# Varying a minibinder against a HicB family antitoxin

The target is a type II toxin-antitoxin system HicB family antitoxin from Rhizobium leguminosarum.

Target sequence: MTTYAYAATFEPTSTEGGFIVTFEDVPEAITEGRDMAEAYEMAMDALGVALRAYLQIGKPRPAPVAKGVMISPAPDVVAKIAVIETFQQAGITHHDLADRLGKNENAIRKLLDPDVRTKLPLLLRGLGAMGMRLEIQLRSAEVG

Starting binder sequence: SDALEIKRIYFAEQDERLRRRRREIQRRREASGGGDEEANAEYAAATRRLEALARLREEIERAQ

Folding the sequences together gives this model.
Amino acid sequence: MTTYAYAATFEPTSTEGGFIVTFEDVPEAITEGRDMAEAYEMAMDALGVALRAYLQIGKPRPAPVAKGVMISPAPDVVAKIAVIETFQQAGITHHDLADRLGKNENAIRKLLDPDVRTKLPLLLRGLGAMGMRLEIQLRSAEVG
Amino acid sequence: SDALEIKRIYFAEQDERLRRRRREIQRRREASGGGDEEANAEYAAATRRLEALARLREEIERAQ
């Protein structure tokens, strides 16, 4: 089972009820928020940016092994990373994926480009075309 | 190293996103002639976040 959730550490900044947020497994992702809700939102965003940076330089993302408050990027960011990673392992060509999706190769280049935004429906179709499904879990927002 | 490059990409993107948001807020401030107190506060907050980001970047780079 593949996960895109990583353990976050919330460190109080003391003076304003704010937090600095770090990820043990993704040390490049560091951010802050003025309260818990903002810190959580900033952490989701920071994690997404950091994981995308790994794709930009052609490196696999770190393994999520640490325990803690589990945070994942926004669903469309997760789906984009998942499409690119799945394609890298699928052993098929851009042309093959284009045929499966009924798209031209330019559309596939954009789909597989980590710097291009793709809406969630097409990302899910891409995963499905490669035999993958994205499942989403709802969790309580209570942290602490 | 790759870790250094990823950190540079991460901080550059976070800085760009904050600066873009601050420019949007500044356009609201200019439209109000400086009378939009909420936009003035948002601009100051964005400035403080850019300063915090710079401090975090320096701490990470020193630890390398």

All structures and binding effects described here are computed predictions, not laboratory measurements.

## 1. E13Q and R49L

The starting binder serves as the first template, the best design so far, on which changes are made. In its first helix, E13 forms a salt bridge with target R52 and touches target V49. In its second, R49 rests against target M42.

Together, E13Q and R49L are predicted to destabilize the complex severely. The variant has no reliable binding pose and is dropped. Losing the salt bridge may matter, but the two changes cannot be separated.

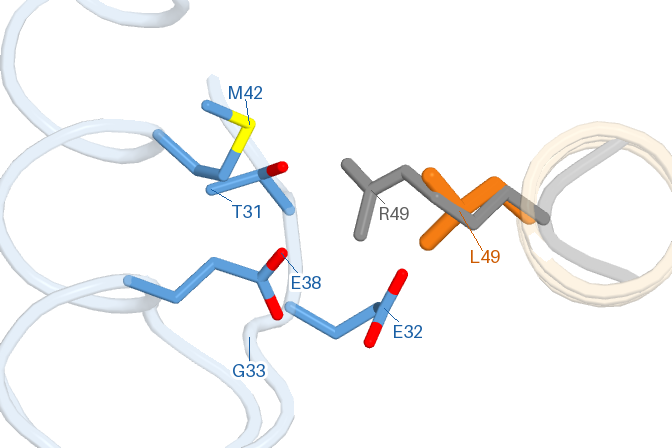
R49L overlaid on the template's pose near target E32, E38 and M42, with the old side chain gray, the new one orange and target residues blue. Only one of the repeated predictions is pictured each time, with dashes for its possible hydrogen bonds; a bond that most other predictions lack is treated as absent in the text.

## 2. Y10L and E13D

Binder Y10 lies among target E28, A29, I30, A46, V49 and A50, and hydrogen-bonds to the I30 backbone. Binder E13 pairs with target R52.

Shortening both is predicted to be very harmful, so the template stays. No dependable pose emerges. Leucine may underfill the ring's site, and aspartate may fall short of the arginine despite keeping its charge.

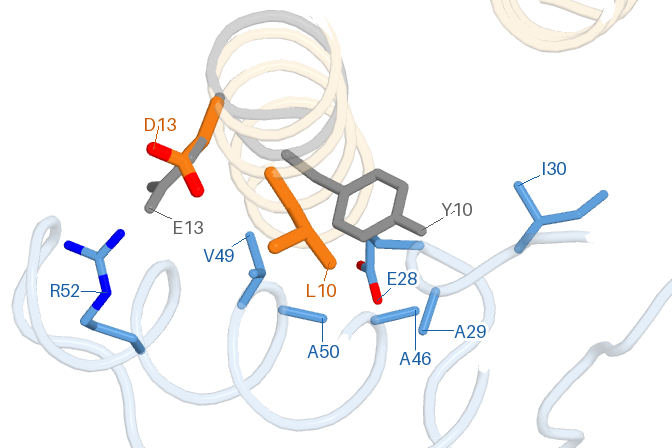
Y10L and E13D overlaid on the template's pose, with target I30, A46, V49 and R52.

## 3. F11L

F11, in the binder's first helix, leans on target I30. Leucine here is predicted to impair binding and is not kept.

L11 makes no lasting target contact. Binder I9 gains target Q56, but binder R49 and L56 lose target M42 and I30, respectively. The larger ring probably provides reach that helps seat both helices.

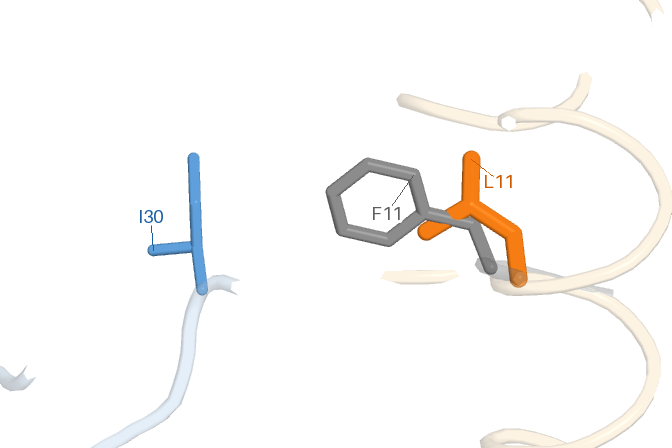
F11L beside target I30.

## 4. R17E

R17, farther along the first helix, forms a salt bridge with target D45 and touches target V49. Reversing its charge is expected to hurt badly, and the change is discarded.

The binder has no well-defined placement. A glutamate facing the target's aspartate would likely turn attraction into repulsion.

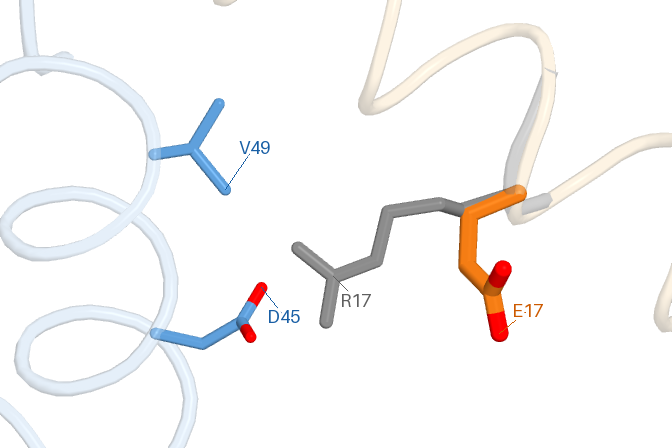
R17E overlaid on the template's pose, with target D45 and V49.

## 5. R49M

Binder R49, which lies against target M42, now changes alone. Methionine is predicted to destabilize the complex, leaving the template as it is.

The resulting pose is uncertain. Methionine keeps a long, flexible chain but lacks arginine's polar tip, which may suit the nearby target glutamates E32 and E38.

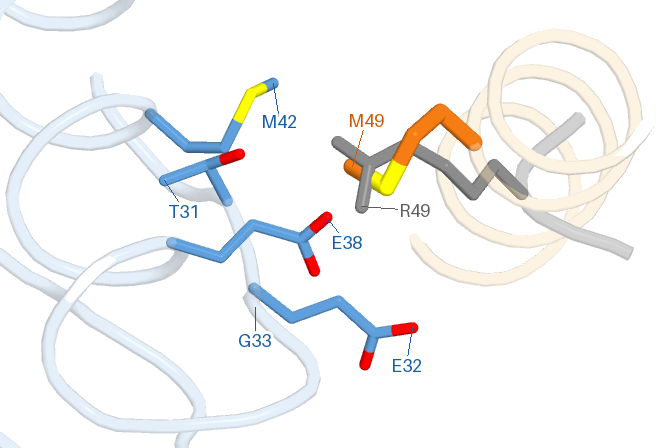
R49M near target E32, E38 and M42.

## 6. Q14I

Q14, in the binder's first helix, touches target V49. The change to isoleucine is predicted to be harmful and is set aside.

The binder adopts a different pose, with I14 against target I30. A side chain that branches close to the backbone may fit the original arrangement poorly.

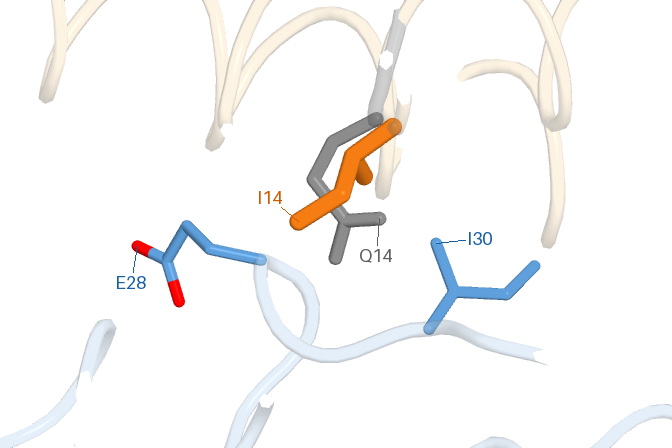
Q14I near target E28 and I30, with the old binder overlaid on the new pose.

## 7. R49I

This variant puts isoleucine in place of binder R49, the neighbor of target M42. It is predicted to impair binding greatly and goes no further.

No trustworthy pose is found. As with methionine, a nonpolar group seems ill suited to these acidic surroundings, and isoleucine's branching may add a problem of shape.

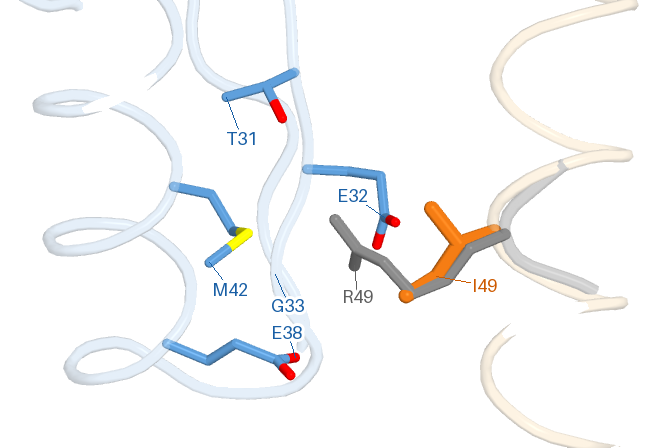
R49I overlaid on the template's pose, near target E32, E38 and M42.

## 8. R49H and L56N

Both positions are in the binder's second helix, where R49 contacts target M42 and L56 contacts target I30. The pair is predicted to stabilize the complex, and this variant becomes the template.

H49 retains M42 and adds packing and a hydrogen bond with target E38. N56 still meets target I30, while binder I6 gains target A53. Histidine's compact, polar ring plausibly suits this mixed surface, although N56 may share the credit.

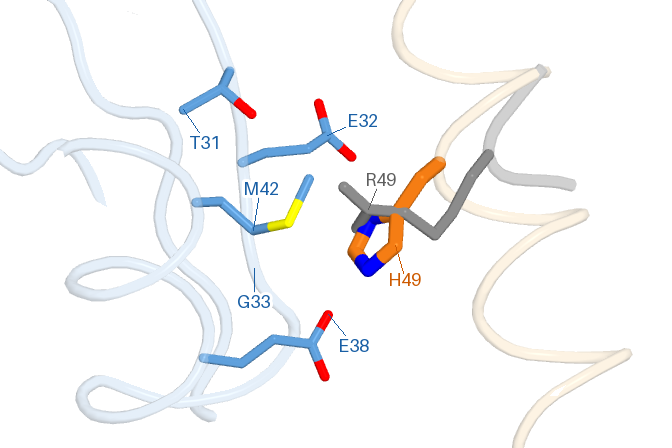
R49H among target T31, E32, E38 and M42.

## 9. A52S

Binder A52, about a helical turn from H49, sits against target E32. Serine is predicted to improve binding and is carried forward.

S52 only grazes E32, so its own contacts do not explain the gain. Elsewhere, binder A45 meets target R34, and binder H49 settles against target T31 and E32 while giving up its hydrogen bond to target E38. Binder Q14 loosens from target V49. Binder R48 is no longer close to target R34, so a small shift may relieve repulsion between these arginines.

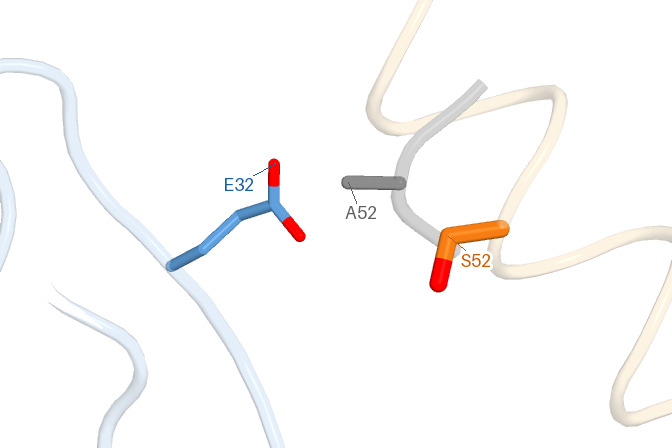
A52S beside target E32.

## 10. I6Y

Near the start of the first helix, binder I6 nestles among target E28, Y54 and I57. Tyrosine is expected to hurt considerably, so isoleucine stays.

The variant lacks a credible pose. The site may be too snug for a long, rigid aromatic side chain.

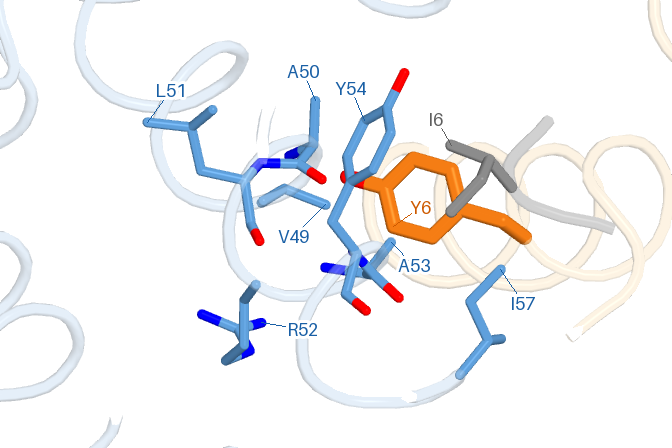
I6Y overlaid on the template's pose, near target A53, Y54 and I57.

## 11. I6W and Q14Y

Binder I6 contacts target E28, Y54 and I57, while binder Q14 now only brushes target T31, D45, A46 and V49. Placing aromatic rings at both positions is predicted to destabilize the complex strongly, and neither is kept.

Again the pose is unreliable. This fits crowding at position 6, though Y14 could also contribute.

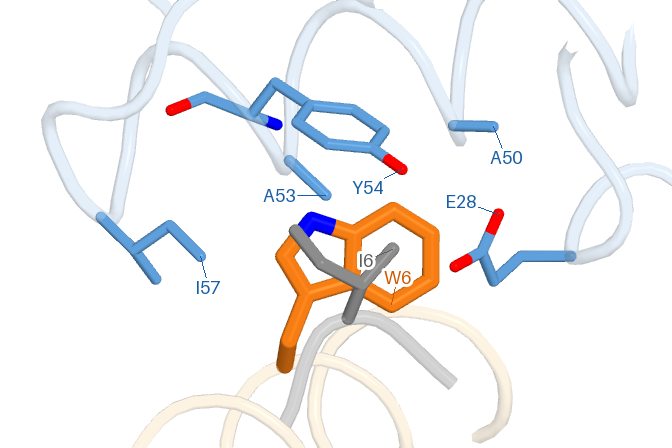
I6W with target E28, A53, Y54 and I57.

## 12. I60T

Binder I60, near the end of the second helix, has no persistent target contact in this template. Threonine is predicted to be harmless but offers no clear gain, so the template is unchanged.

T60 also stays off the target, which probably explains the tolerance. Binder I9 gains target Q56 and binder S52 hydrogen-bonds to target E32, while binder F11 loses target I30.

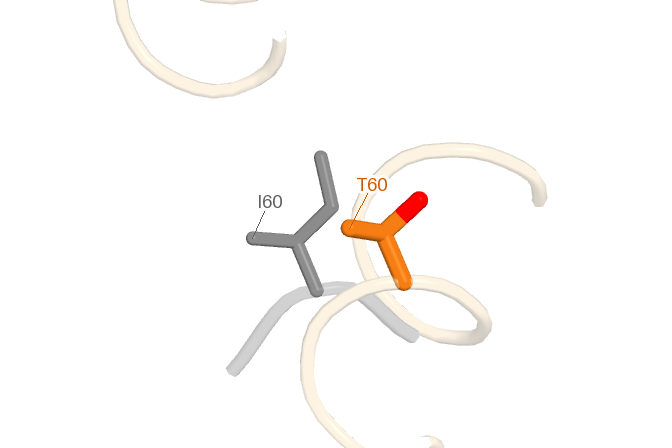
I60T, with no target residue close enough to be drawn.

## 13. E38W and A45Y

In the second helix, binder E38 forms a salt bridge with target R34, and binder A45 touches the same arginine. The double change is predicted to impair binding and is not adopted.

W38 lies against R34, and Y45 contacts target E32, G33 and R34, with a hydrogen bond to E32. However, the salt bridge is gone, binder H49 loses target T31, and binder E42 approaches the like-charged target E38. These costs may outweigh the added packing.

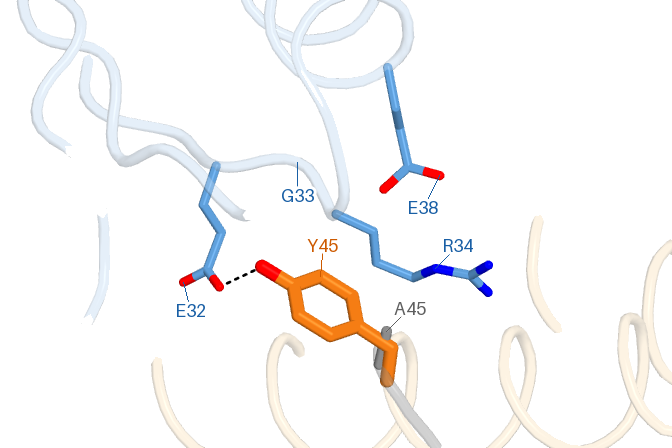
A45Y with target E32, G33, R34 and E38.

## 14. D2Y and Q14G

At the binder's N-terminus, D2 touches target I57 and forms a salt bridge with target K59. Binder Q14 lightly contacts target T31, D45, A46 and V49. A large loss of binding is predicted for this variant, which is dropped.

Y2 touches both I57 and K59 but cannot form the salt bridge, and G14 merely skims V49. Binder E13, A45 and H49 lose packing, and like charges draw together, including binder R48 and target R34. The missing charge and glycine's tendency to weaken helices are both plausible causes.

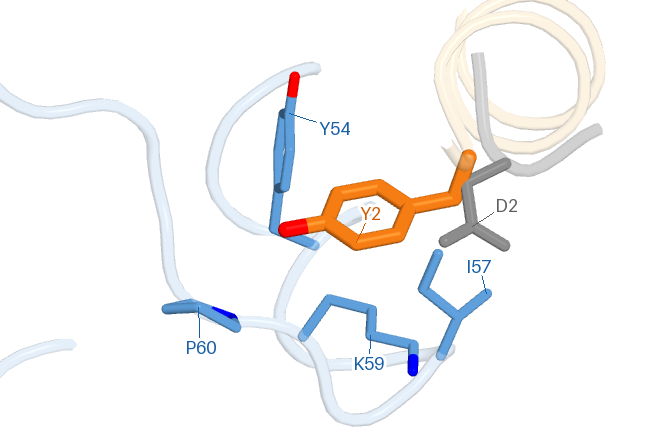
D2Y near target Y54, I57 and K59.

## 15. R21H and A45L

R21, in the binder's first helix, forms a salt bridge with target E38. A45, in the second, touches target R34. These changes are predicted to be highly harmful together, and the template stands.

No convincing pose remains. Histidine is shorter than arginine and usually neutral, so it probably cannot replace the bridge, and leucine may crowd R34.

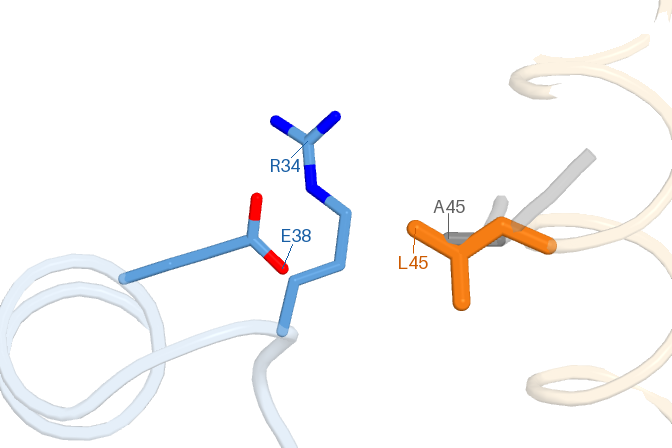
A45L near target R34 and E38.

## 16. Y10F and Q14M

Binder Y10 contacts target E28, A29, A46, V49 and A50 and hydrogen-bonds to the target I30 backbone. A turn away, binder Q14 has only glancing contacts, including target A46 and V49. The combination is expected to help, and it becomes the new template.

F10 gives up the hydrogen bond but keeps the ring's neighbors and packs against I30. M14 rests more fully on A46 and V49. This largely nonpolar patch seems to suit an aromatic ring beside a flexible, unbranched hydrophobic chain, though neither change is tested alone.

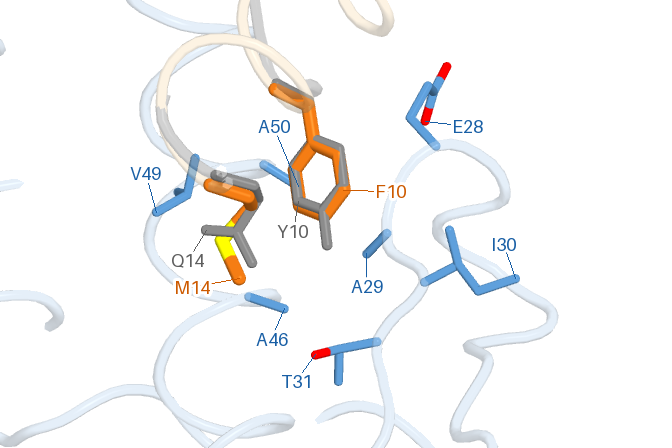
Y10F and Q14M with target A29, I30, A46, V49 and A50.

## 17. E42Y and H49Y

In the second helix, binder E42 just reaches target R34, and binder H49 lies on target T31 and E32. Tyrosines at these positions are predicted to impair binding severely and are not retained.

The binder's placement becomes uncertain. Tyrosine may be too bulky for the histidine's site, or removing a negative charge near R34 may be costly.

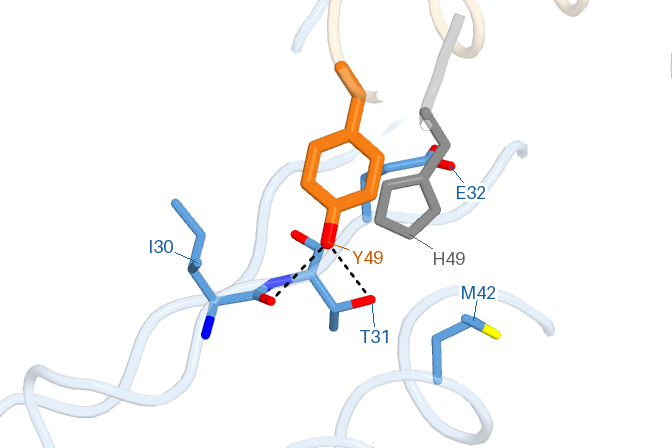
H49Y near target I30, T31, E32 and M42.

## 18. I9V and L18P

Within the first helix, binder I9 contacts target A53, and binder L18 has a faint contact with target M42. This pair is expected to hurt greatly, so the template is kept.

The variant yields no reliable pose. Proline is the likelier cause because it interrupts a helix's backbone hydrogen bonds, but the shorter valine may also lose packing.

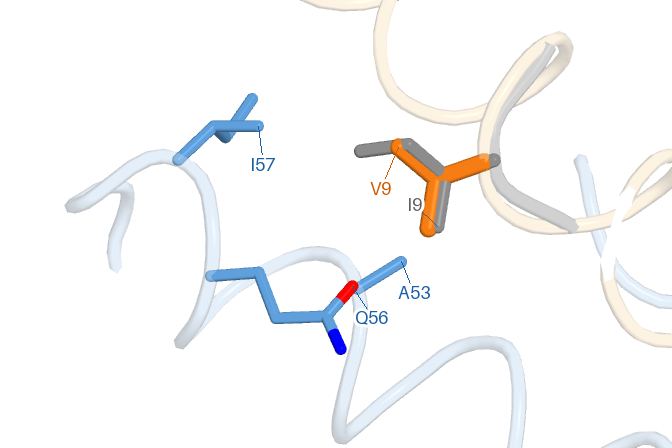
I9V near target A53, Q56 and I57.

## 19. M14E and R48E

Binder M14 sits on target A46 and V49, while binder R48 hardly touches target T15. Two glutamates here are predicted to destabilize the complex substantially, and the variant is discarded.

E14 only brushes target T31, A46 and V49, and E48 has no stable target contact. Binder R17 loses target V49, and binder E13 gains a hydrogen bond to target Q56 but nears the like-charged target D115. A charge on the nonpolar patch is probably unfavorable, although E48 may also play a part.

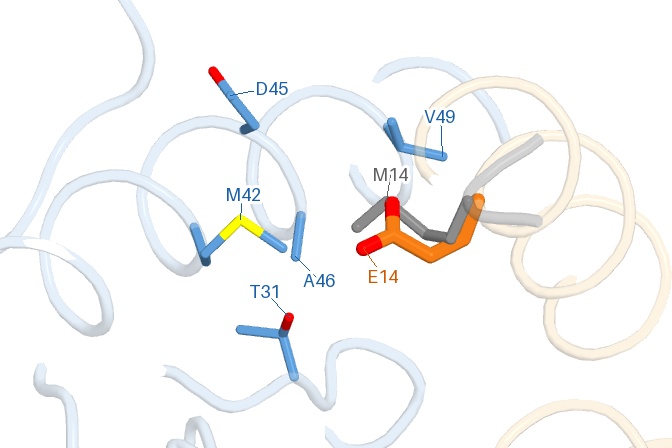
M14E with target T31, D45, A46 and V49.

## What this target wants from a binder

The best design is variant 16, which carries Y10F, Q14M, R49H, A52S and L56N. It has a confidently modelled interface and is predicted to bind far better than the starting binder.

Final binder sequence: SDALEIKRIFFAEMDERLRRRRREIQRRREASGGGDEEANAEYAAATRHLESLARNREEIERAQ

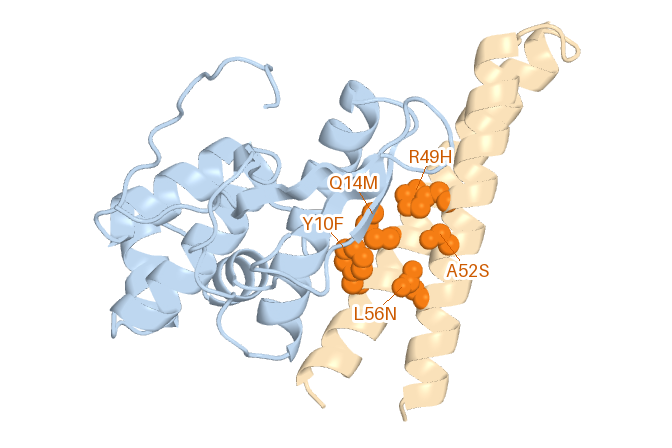
The final complex, with the target pale blue, the binder pale orange and side chains that differ from the start as orange spheres.

The predictions favor a hydrophobic face on the binder's first helix. It pairs an aromatic ring at position 10 with a flexible methionine at 14, over target A46 and V49. Phenylalanine at 11 reaches target I30, and isoleucines at 6 and 9 cover target Y54, I57 and A53.

Complementary charges border this face. Binder D2 pairs with target K59, binder E13 with target R52, binder R17 with target D45, and binder R21 with target E38 and E41. Of these binder residues, only R17 is tested alone.

On the second helix, the predictions favor modestly sized side chains along target T31, E32 and R34: alanine at 45, histidine at 49 (introduced with N56) and serine at 52. Binder E38 adds a salt bridge to target R34, while position 60 tolerates threonine.

The predictions argue against aromatic bulk at 6, leucine at 11, isoleucine at 14, a negative charge at 17 and aliphatic side chains at 49. Paired changes also suggest avoiding broken salt bridges, a charge at 14, and glycine or proline within the first helix.